The target is the phage head-tail adapter protein from Methanobrevibacter.

Target sequence: MTIPLFPNEEMCIYTLENKGYDYYGQNNEYVFKEKASIDMQPYSPSSSLREFGKILEDTYTVIFDIDVEISDTDQIIINNVKYEIVGSVETWNHGVLPHKEMLIKKLRKGDP

Starting binder sequence: SNAEYAGMSLKEILDFIDEIREASGEERLAKLREYADMVEGKEPRDEFEAKVLEVLRLIVELLRKDPEAYIDELFRLGDIFFMQLLRHEAQ

This is the structural model for those sequences.
């Protein structure tokens, strides 16, 4: 049985690479790393969502396959919208549904 | 084995997982036994319910063997599937 059971989006993962130095100092650039199917959910404590139905518009929980490589400094693109990872990626490699989980937050307009 | 649970909704089972979260000691162990009866007795109404029940049934044997090791996974499954149910019902 593979995660996510019911994927609803696809994320593109971009990782920061040091491209050397230029006129402005260290030159870092986000480069494509991997694409993965995800279960993207509104962020809320589960009891709060069950009682209130509240959805935080800019913050989401993302559940994905344990084999997907991701760094907490990676950028995420879903449907042409950029997100940053909030905190660290959790690995659940125990029990009946091994998976990874993270919070992402929508980035405001602006380039890396 | 329990025809009384055959018509139970998936939401009722997921809400019962929250009851287990709030219980402790012998009360929690008793609720875990009732959970097993619920998931083993419920009849799936469609493919979505069948896939969710497959997972909810799989954790029963782990919980019987070592509830302390697997109880947090049960709670996470409850949270994951609640969100999946909301999406499924909205379609």
């Amino acid at each position: 049985m593979t995660i996510p059971l019911f994927p609803n989006e696809e994320m593109c993962i971009y990782t920061l690479e040091n491209k050397g130095y230029d006129y402005y100092g260290q030159n870092n650039e986000y480069v494509f790393k991997e694409k993965a199917s995800i279960d993207m959910q509104p962020y809320s404590p589960s009891s709060s969502l069950r009682e209130f139905g509240k959805i935080l518009e800019d913050t989401y929980t993302v559940i994905f396959d344990i084999d997907v490589e991701i760094s907490d400094t990676d950028q995420i693109i879903i449907n042409n919208v950029k997100y940053e990872i909030v905190g660290s990626v959790e690995t659940w490699n125990h029990g009946v549904l091994p998976h990874k989980e993270m919070l992402i937050k929508k980035l405001r307009k602006g380039d890396p | 084995s329990n025809a009384e649970y055959a018509g139970m909704s998936l939401k009722e089972i997921l809400d019962f997982i929250d009851e287990i979260r709030e219980a402790s000691g012998e009360e929690r162990l008793a609720k875990l036994r009732e959970y097993a009866d619920m998931v083993e007795g419920k009849e799936p109404r469609d493919e979505f319910e069948a896939k969710v029940l497959e997972v909810l049934r799989l954790i029963v044997e782990l919980l019987r063997k070592d509830p302390e090791a697997y109880i947090d996974e049960l709670f996470r499954l409850g949270d994951i599937f609640f969100m999946q149910l909301l999406r499924h019902e909205a379609q």

All structures and binding outcomes here are a computer model's predictions about the interface, with nothing measured.

The first candidate, Phe48→Val/Arg76→Tyr, is expected to be a weaker binder than the starting design, which remains the incumbent. In that design, binder Phe48 rests against target Phe6, while Arg76 lies on target Trp92 and forms salt bridges with Glu90 and Glu101. Valine offers less surface and tyrosine has no positive charge, so either could be responsible, but the model cannot place this candidate reliably.

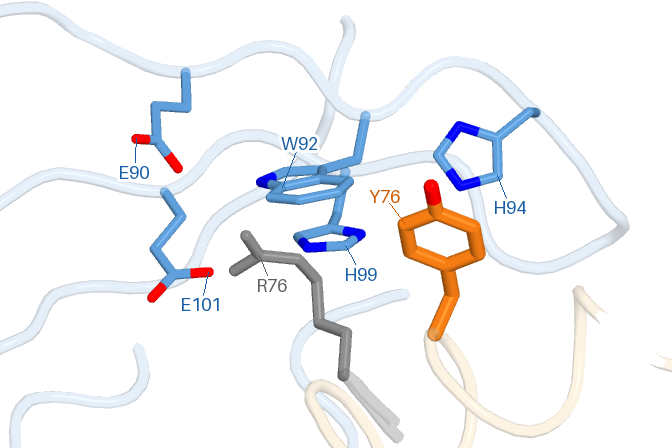
Binder Arg76→Tyr, with the old side chain in gray, the new one in orange, and target Glu90, Trp92 and Glu101 among the residues in blue. In every panel, a dashed line is a polar contact in that particular model; the text counts only contacts that most of the models share.

With Tyr70→Val, computed binding goes down. Tyr70, on the binder's fourth helix, lies against Gly95 in a target loop. Glycine leaves its backbone accessible to a flat ring, and valine may be too short to reach it, although the new arrangement is uncertain.

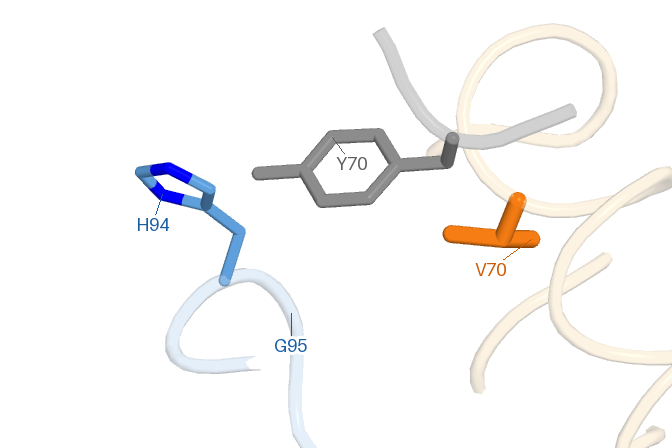
Binder Tyr70→Val beside target His94 and Gly95.

Leu14→Phe/Glu73→Trp is predicted to be deleterious. The backbone of binder Leu14 hydrogen-bonds to target Arg50, and Glu73 hydrogen-bonds to the target backbone at Val96 and Leu97. No dependable complex emerges for the candidate. Tryptophan cannot accept hydrogen bonds as a carboxylate does, a plausible cost, but phenylalanine's bulk could also matter.

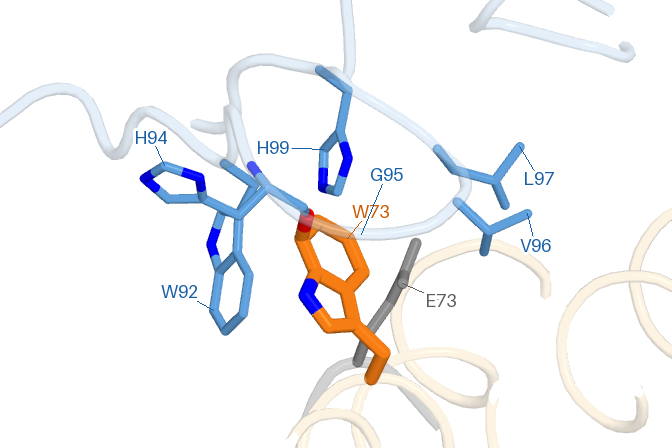
Binder Glu73→Trp with target Trp92, His99 and the loop from His94 to Leu97.

The candidate Tyr70→His/Asp79→Glu is less likely to bind, by the model. It alters both the ring that covers target Gly95 and the acid that hydrogen-bonds to target Ser46. These substitutions look conservative, yet they leave the binder's placement unresolved, and their effects cannot be separated.

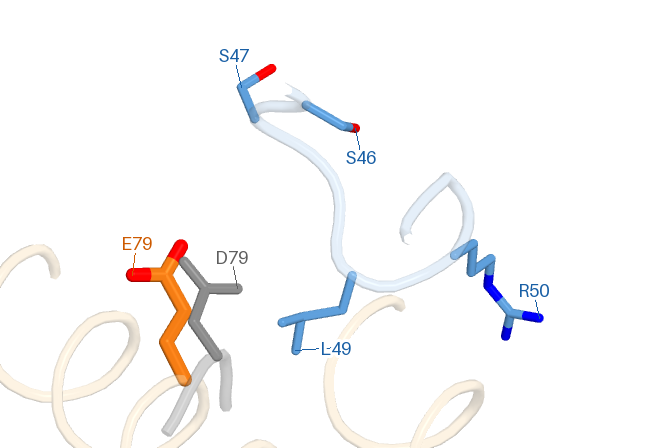
Binder Asp79→Glu near target Ser46, Ser47, Leu49 and Arg50.

Leu58→Ala is predicted to be beneficial, and this candidate becomes the incumbent. On the binder's third helix, alanine still touches target Val96, as leucine did. Elsewhere, binder Arg87 gains a hydrogen bond to the backbone of target Phe6, while Arg76 loses its salt bridge to target Glu90. The smaller side chain may let the binder settle differently against the loop.

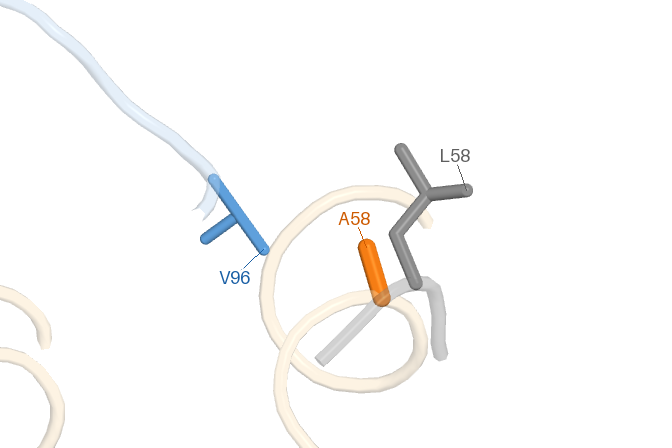
Binder Leu58→Ala next to target Val96.

Computed binding falls with Val55→His/Arg76→His. Binder position 55 keeps target Leu97 but exchanges Met1 for Leu5, and binder Glu54 also leaves Met1. His76 stays on target Trp92 and hydrogen-bonds to His99 and Glu101, replacing arginine's salt bridge to Glu101. The cost may lie in the lost charge pair or in putting a polar ring among hydrophobic neighbours.

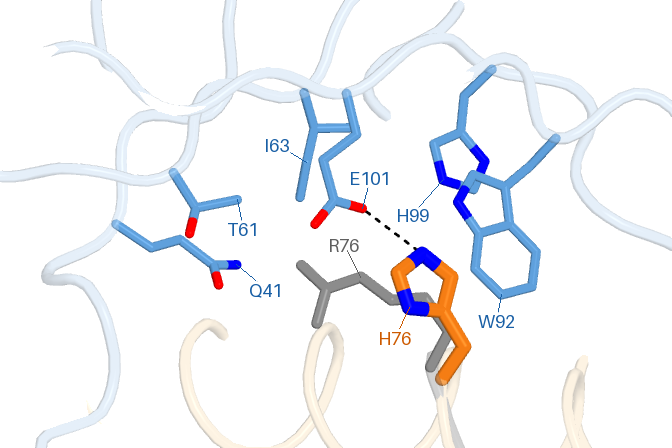
Binder Arg76→His with target residues including Trp92, His99 and Glu101.

Lys51→Leu/Ile59→Met is expected to give a much weaker binder. In the incumbent, Lys51 leans on target Phe6 and Ile59 on target Val96. Both replacements are hydrophobic, so shape may matter here: lysine's long, flexible stem can lie along a ring in ways that branched leucine cannot. The new complex is too uncertain to confirm this.

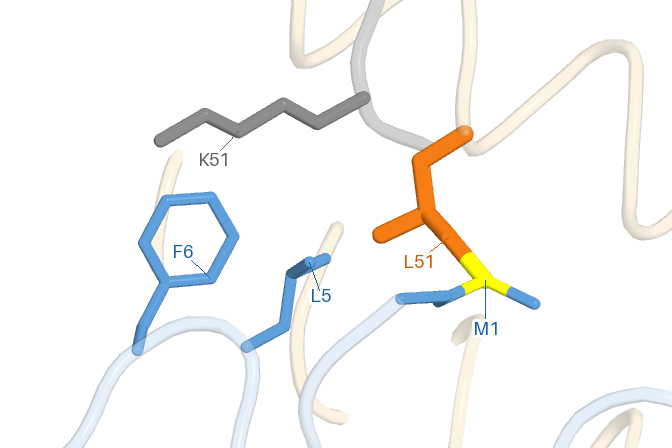
Binder Lys51→Leu near target Met1, Leu5 and Phe6.

With Phe48→Ile/Val55→Asn, computed binding drops sharply. Binder Phe48 had met target Phe6, and Val55 had touched target Met1 and Leu97. The model finds no convincing placement afterwards. Removing an aromatic partner could hurt, as could asking an amide to give up water for nonpolar surroundings.

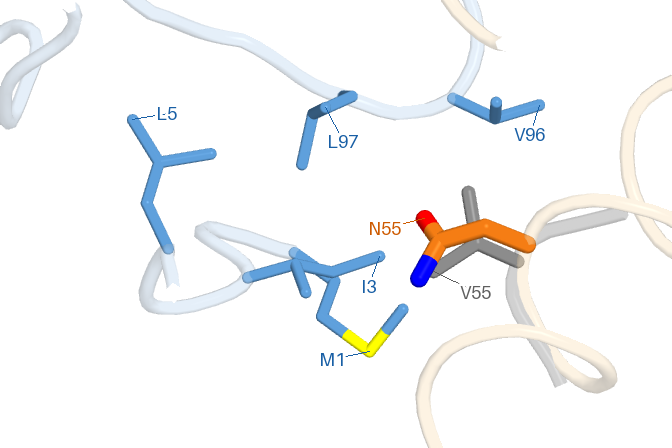
Binder Val55→Asn among target Met1, Ile3, Leu5, Val96 and Leu97.

Glu54→Met makes the design far less likely to bind, by the model. Binder Glu54 touches target Met1, a contact that methionine might seem well suited to keep. That contact does not explain so large an effect, and there is no trustworthy structure of the candidate to consult.

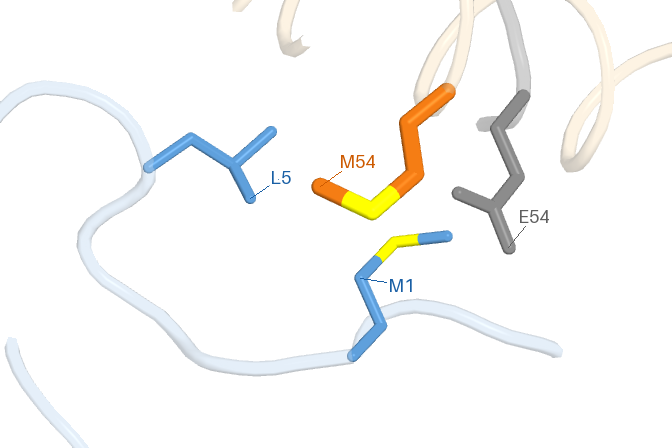
Binder Glu54→Met beside target Met1 and Leu5.

The pair Leu62→Arg/Leu77→Glu is predicted to be deleterious. Binder position 62 shifts from target Gly95 to Val96. Glu77 retains leucine's contact with target Leu97 and adds hydrogen bonds to the backbone of Val96 and Leu97, but binder Val52 and Ile59 lose target Phe6 and Val96, respectively. The new hydrogen bonds may not repay the lost packing and the cost of burying charges.

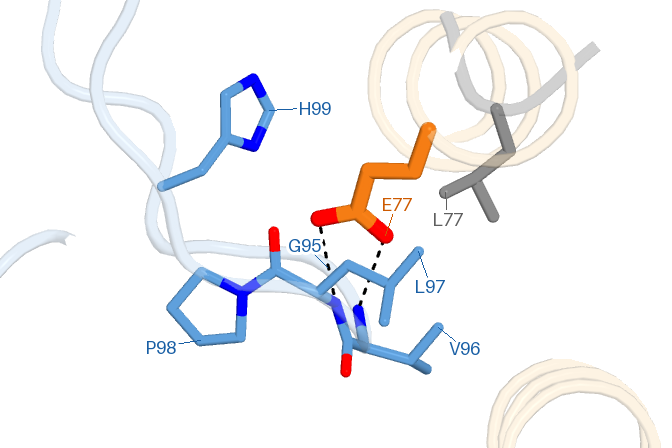
Binder Leu77→Glu along the target segment from Gly95 to His99.

Computed binding goes up with Ile59→Gln/Asp79→Glu, and both substitutions are carried forward. Gln59 maintains isoleucine's contact with target Val96. Binder Asp79 only grazed target Gln41 in the incumbent, whereas the longer glutamate forms a salt bridge with target Arg50. That is an appealing explanation, but Asp79→Glu also appeared in the unfavourable pairing with Tyr70→His and cannot take sole credit.

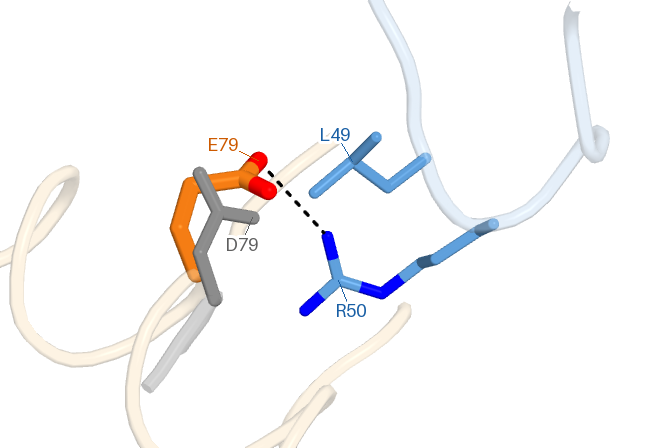
Binder Asp79→Glu with target Leu49 and Arg50.

Phe82→Lys/Gln84→Ala is predicted to be roughly neutral, so the incumbent stays. Neither side chain at binder position 82 engages the target consistently. Ala84 still touches target Phe6 but gives up glutamine's hydrogen bond to Asp39, and binder Arg87 leaves target Asn8. A new contact between binder Phe81 and target Phe6 may compensate.

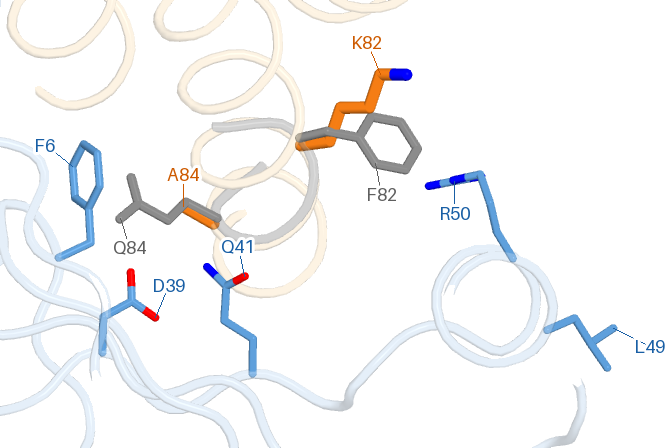
Binder Phe82→Lys/Gln84→Ala with target Phe6, Asp39, Gln41, Leu49 and Arg50.

The candidate Asp15→Leu/Gln59→Ser is expected to be a stronger binder and takes over as incumbent. Asp15, on the binder's first helix, had no lasting target contact, while leucine nestles against target Leu49 and Arg50. Binder Asp18 gains a hydrogen bond to target Ser48, and Phe82 reaches target Leu49. Since Ser59 keeps little of glutamine's contact with target Val96, the gain probably comes from around Leu15, although the pair does not isolate it.

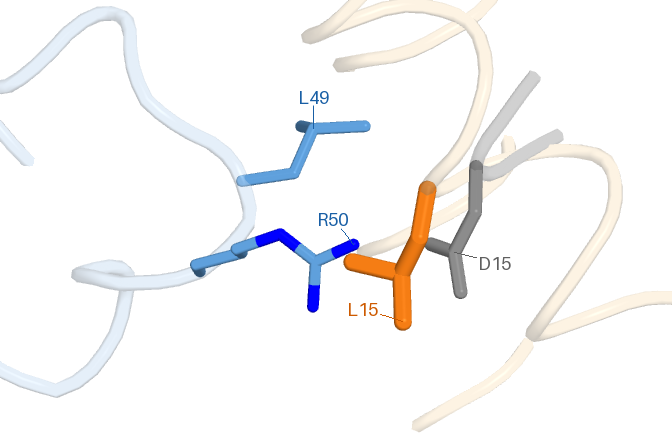
Binder Asp15→Leu beside target Leu49 and Arg50.

Arg21→Lys/Ser59→Gln is more likely to bind, by the model, and is adopted. Lys21 preserves arginine's hydrogen bond to the backbone of target Ser47, with less packing there. Restoring Gln59 recovers the contact with target Val96, and binder Asp72 now meets target Trp92. The recovered packing may help, but either substitution could contribute.

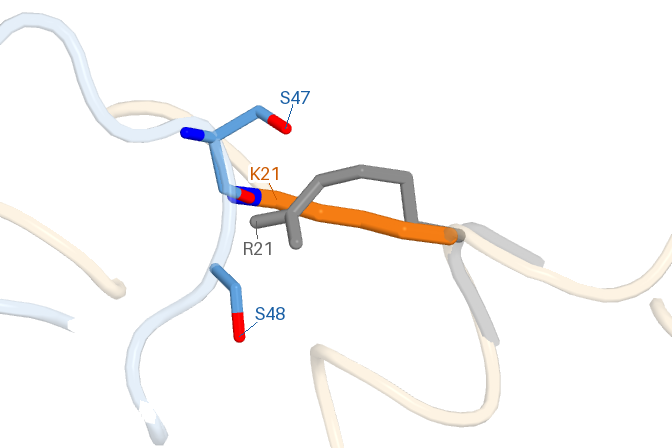
Binder Arg21→Lys near target Ser47 and Ser48.

With Leu15→Asp/Met83→His, computed binding declines. Aspartate gives up leucine's hold on target Leu49 and Arg50, and binder Asp18 loses hydrogen bonds to the same loop. Met83 had touched target Gln41, Pro42 and Phe52, of which histidine keeps only Gln41. Both substitutions remove nonpolar contact, so they may share the blame.

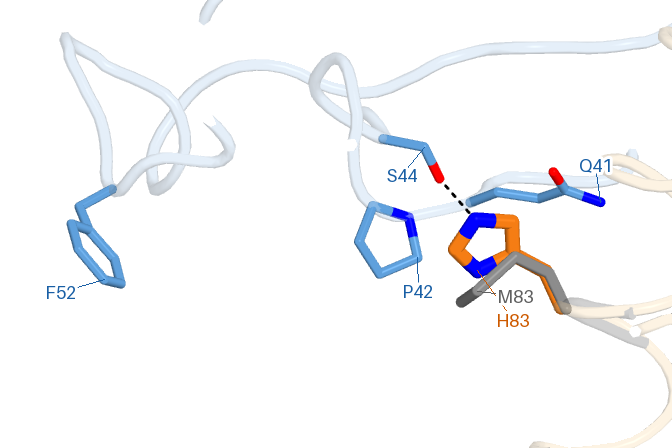
Binder Met83→His with target Gln41, Pro42, Ser44 and Phe52.

Val52→Leu/Glu73→Lys leaves computed binding about level and is not retained. Leu52 meets target Phe6 as valine did. Despite the charge reversal, Lys73 still hydrogen-bonds to the target backbone at Val96 and Leu97, and it trades contact with Gly95 for Trp92 and His94. Binder Asp18 gains a salt bridge to target Arg50, while Ala58 and Leu62 leave target Val96, so gains and losses may cancel.

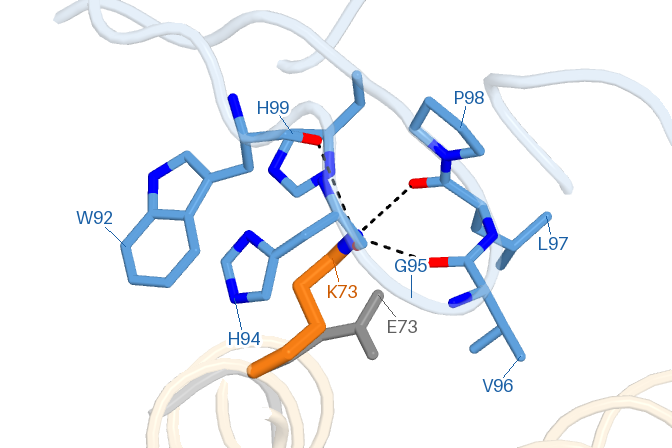
Binder Glu73→Lys with target Trp92 and the segment from His94 to His99.

Gln59→Arg/Leu77→Phe is predicted to be strongly deleterious. The incumbent's Gln59 and Leu77 sit against target Val96 and Leu97, respectively. Two larger side chains might crowd this loop, though the model offers no reliable arrangement in which to check for clashes.

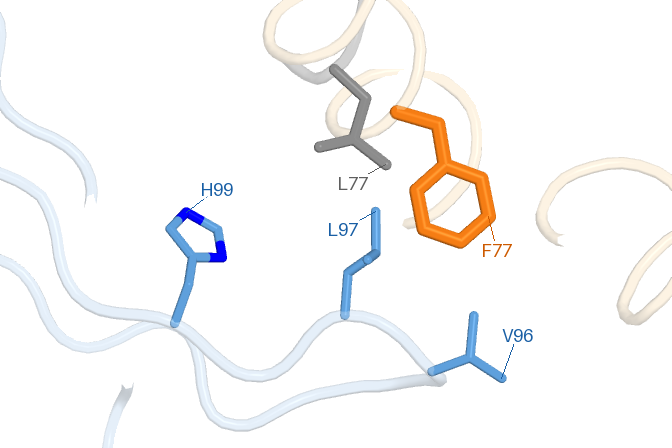
Binder Leu77→Phe near target Val96, Leu97 and His99.

Arg87→Asn is expected to make a far weaker binder. Arginine forms a salt bridge with target Asp39, hydrogen-bonds to the backbone of Phe6 and lies against Asn8. The short, neutral asparagine replaces these with a hydrogen bond to target Gln41, and contacts shift along the binder's fourth helix. This single substitution suggests that arginine's reach and charge are important.

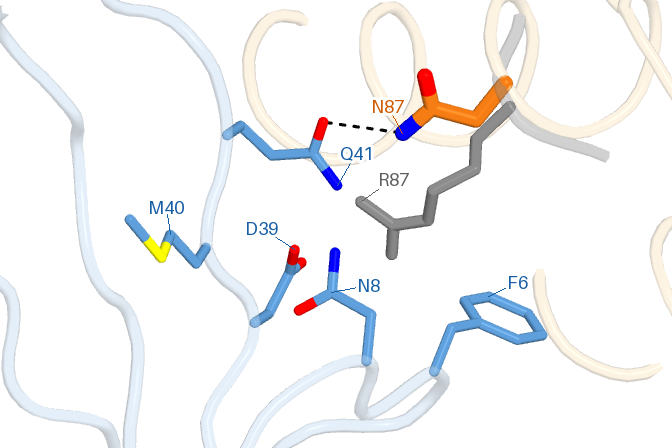
Binder Arg87→Asn with target Phe6, Asn8, Asp39, Met40 and Gln41.

Computed binding goes down steeply with Phe48→Tyr. The binder's ring still meets target Phe6, but Leu15 loses target Leu49 and Arg50, and Asp18 loses its hydrogen bond to target Ser48. The local contact does not account for this; perhaps accommodating the hydroxyl shifts the binder enough to disengage its first helix.

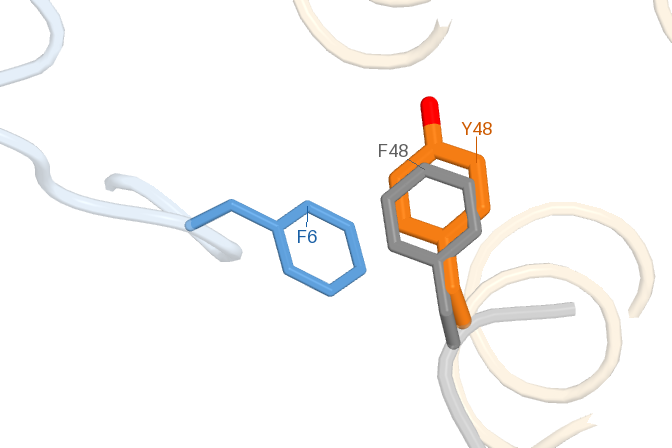
Binder Phe48→Tyr beside target Phe6.

The best design overall carries Asp15→Leu/Arg21→Lys/Leu58→Ala/Ile59→Gln/Asp79→Glu. It is predicted to be a much stronger binder than the starting design, and its interface is modelled with confidence.

Final binder sequence: SNAEYAGMSLKEILLFIDEIKEASGEERLAKLREYADMVEGKEPRDEFEAKVLEVLRAQVELLRKDPEAYIDELFRLGEIFFMQLLRHEAQ

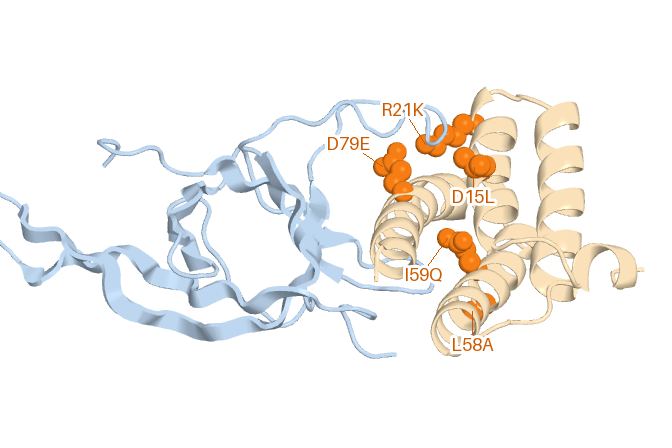
The whole final complex, with the target in pale blue, the binder in pale orange and the side chains that differ from the start as orange spheres.

The predictions favour a binder that engages three regions of this target. Around target Met1, Phe6 and Asp39, they call for a long, positive side chain at binder position 87, an unhydroxylated aromatic ring at 48 and glutamate at 54. Single substitutions support each of these preferences, though only against the alternative tried. Paired substitutions more tentatively support keeping Lys51 and a small hydrophobic residue at 55.

At the target loop from Ser47 to Arg50, the model favours hydrophobic leucine at binder position 15, with Asp18 and Lys21 supplying hydrogen bonds. Nearby, flexible, nonpolar Met83 covers target Pro42 and Phe52. Binder Glu79 ends up against target Leu49, while binder Glu19 pairs with Arg50, so the salt bridge first made by Glu79 appears dispensable.

Around target Trp92 to Glu101, the favoured binder has small alanine at 58, glutamine at 59, leucines at 62 and 77, tyrosine at 70, and arginine at 76 to pair with target Glu101. Binder positions 52, 73, 82 and 84 seem more tolerant, at least in the pairs tried. The predictions argue against removing either interface arginine, adding bulk or charge at binder positions 59, 62 and 77, and trading hydrophobic contacts for polar ones merely to gain hydrogen bonds.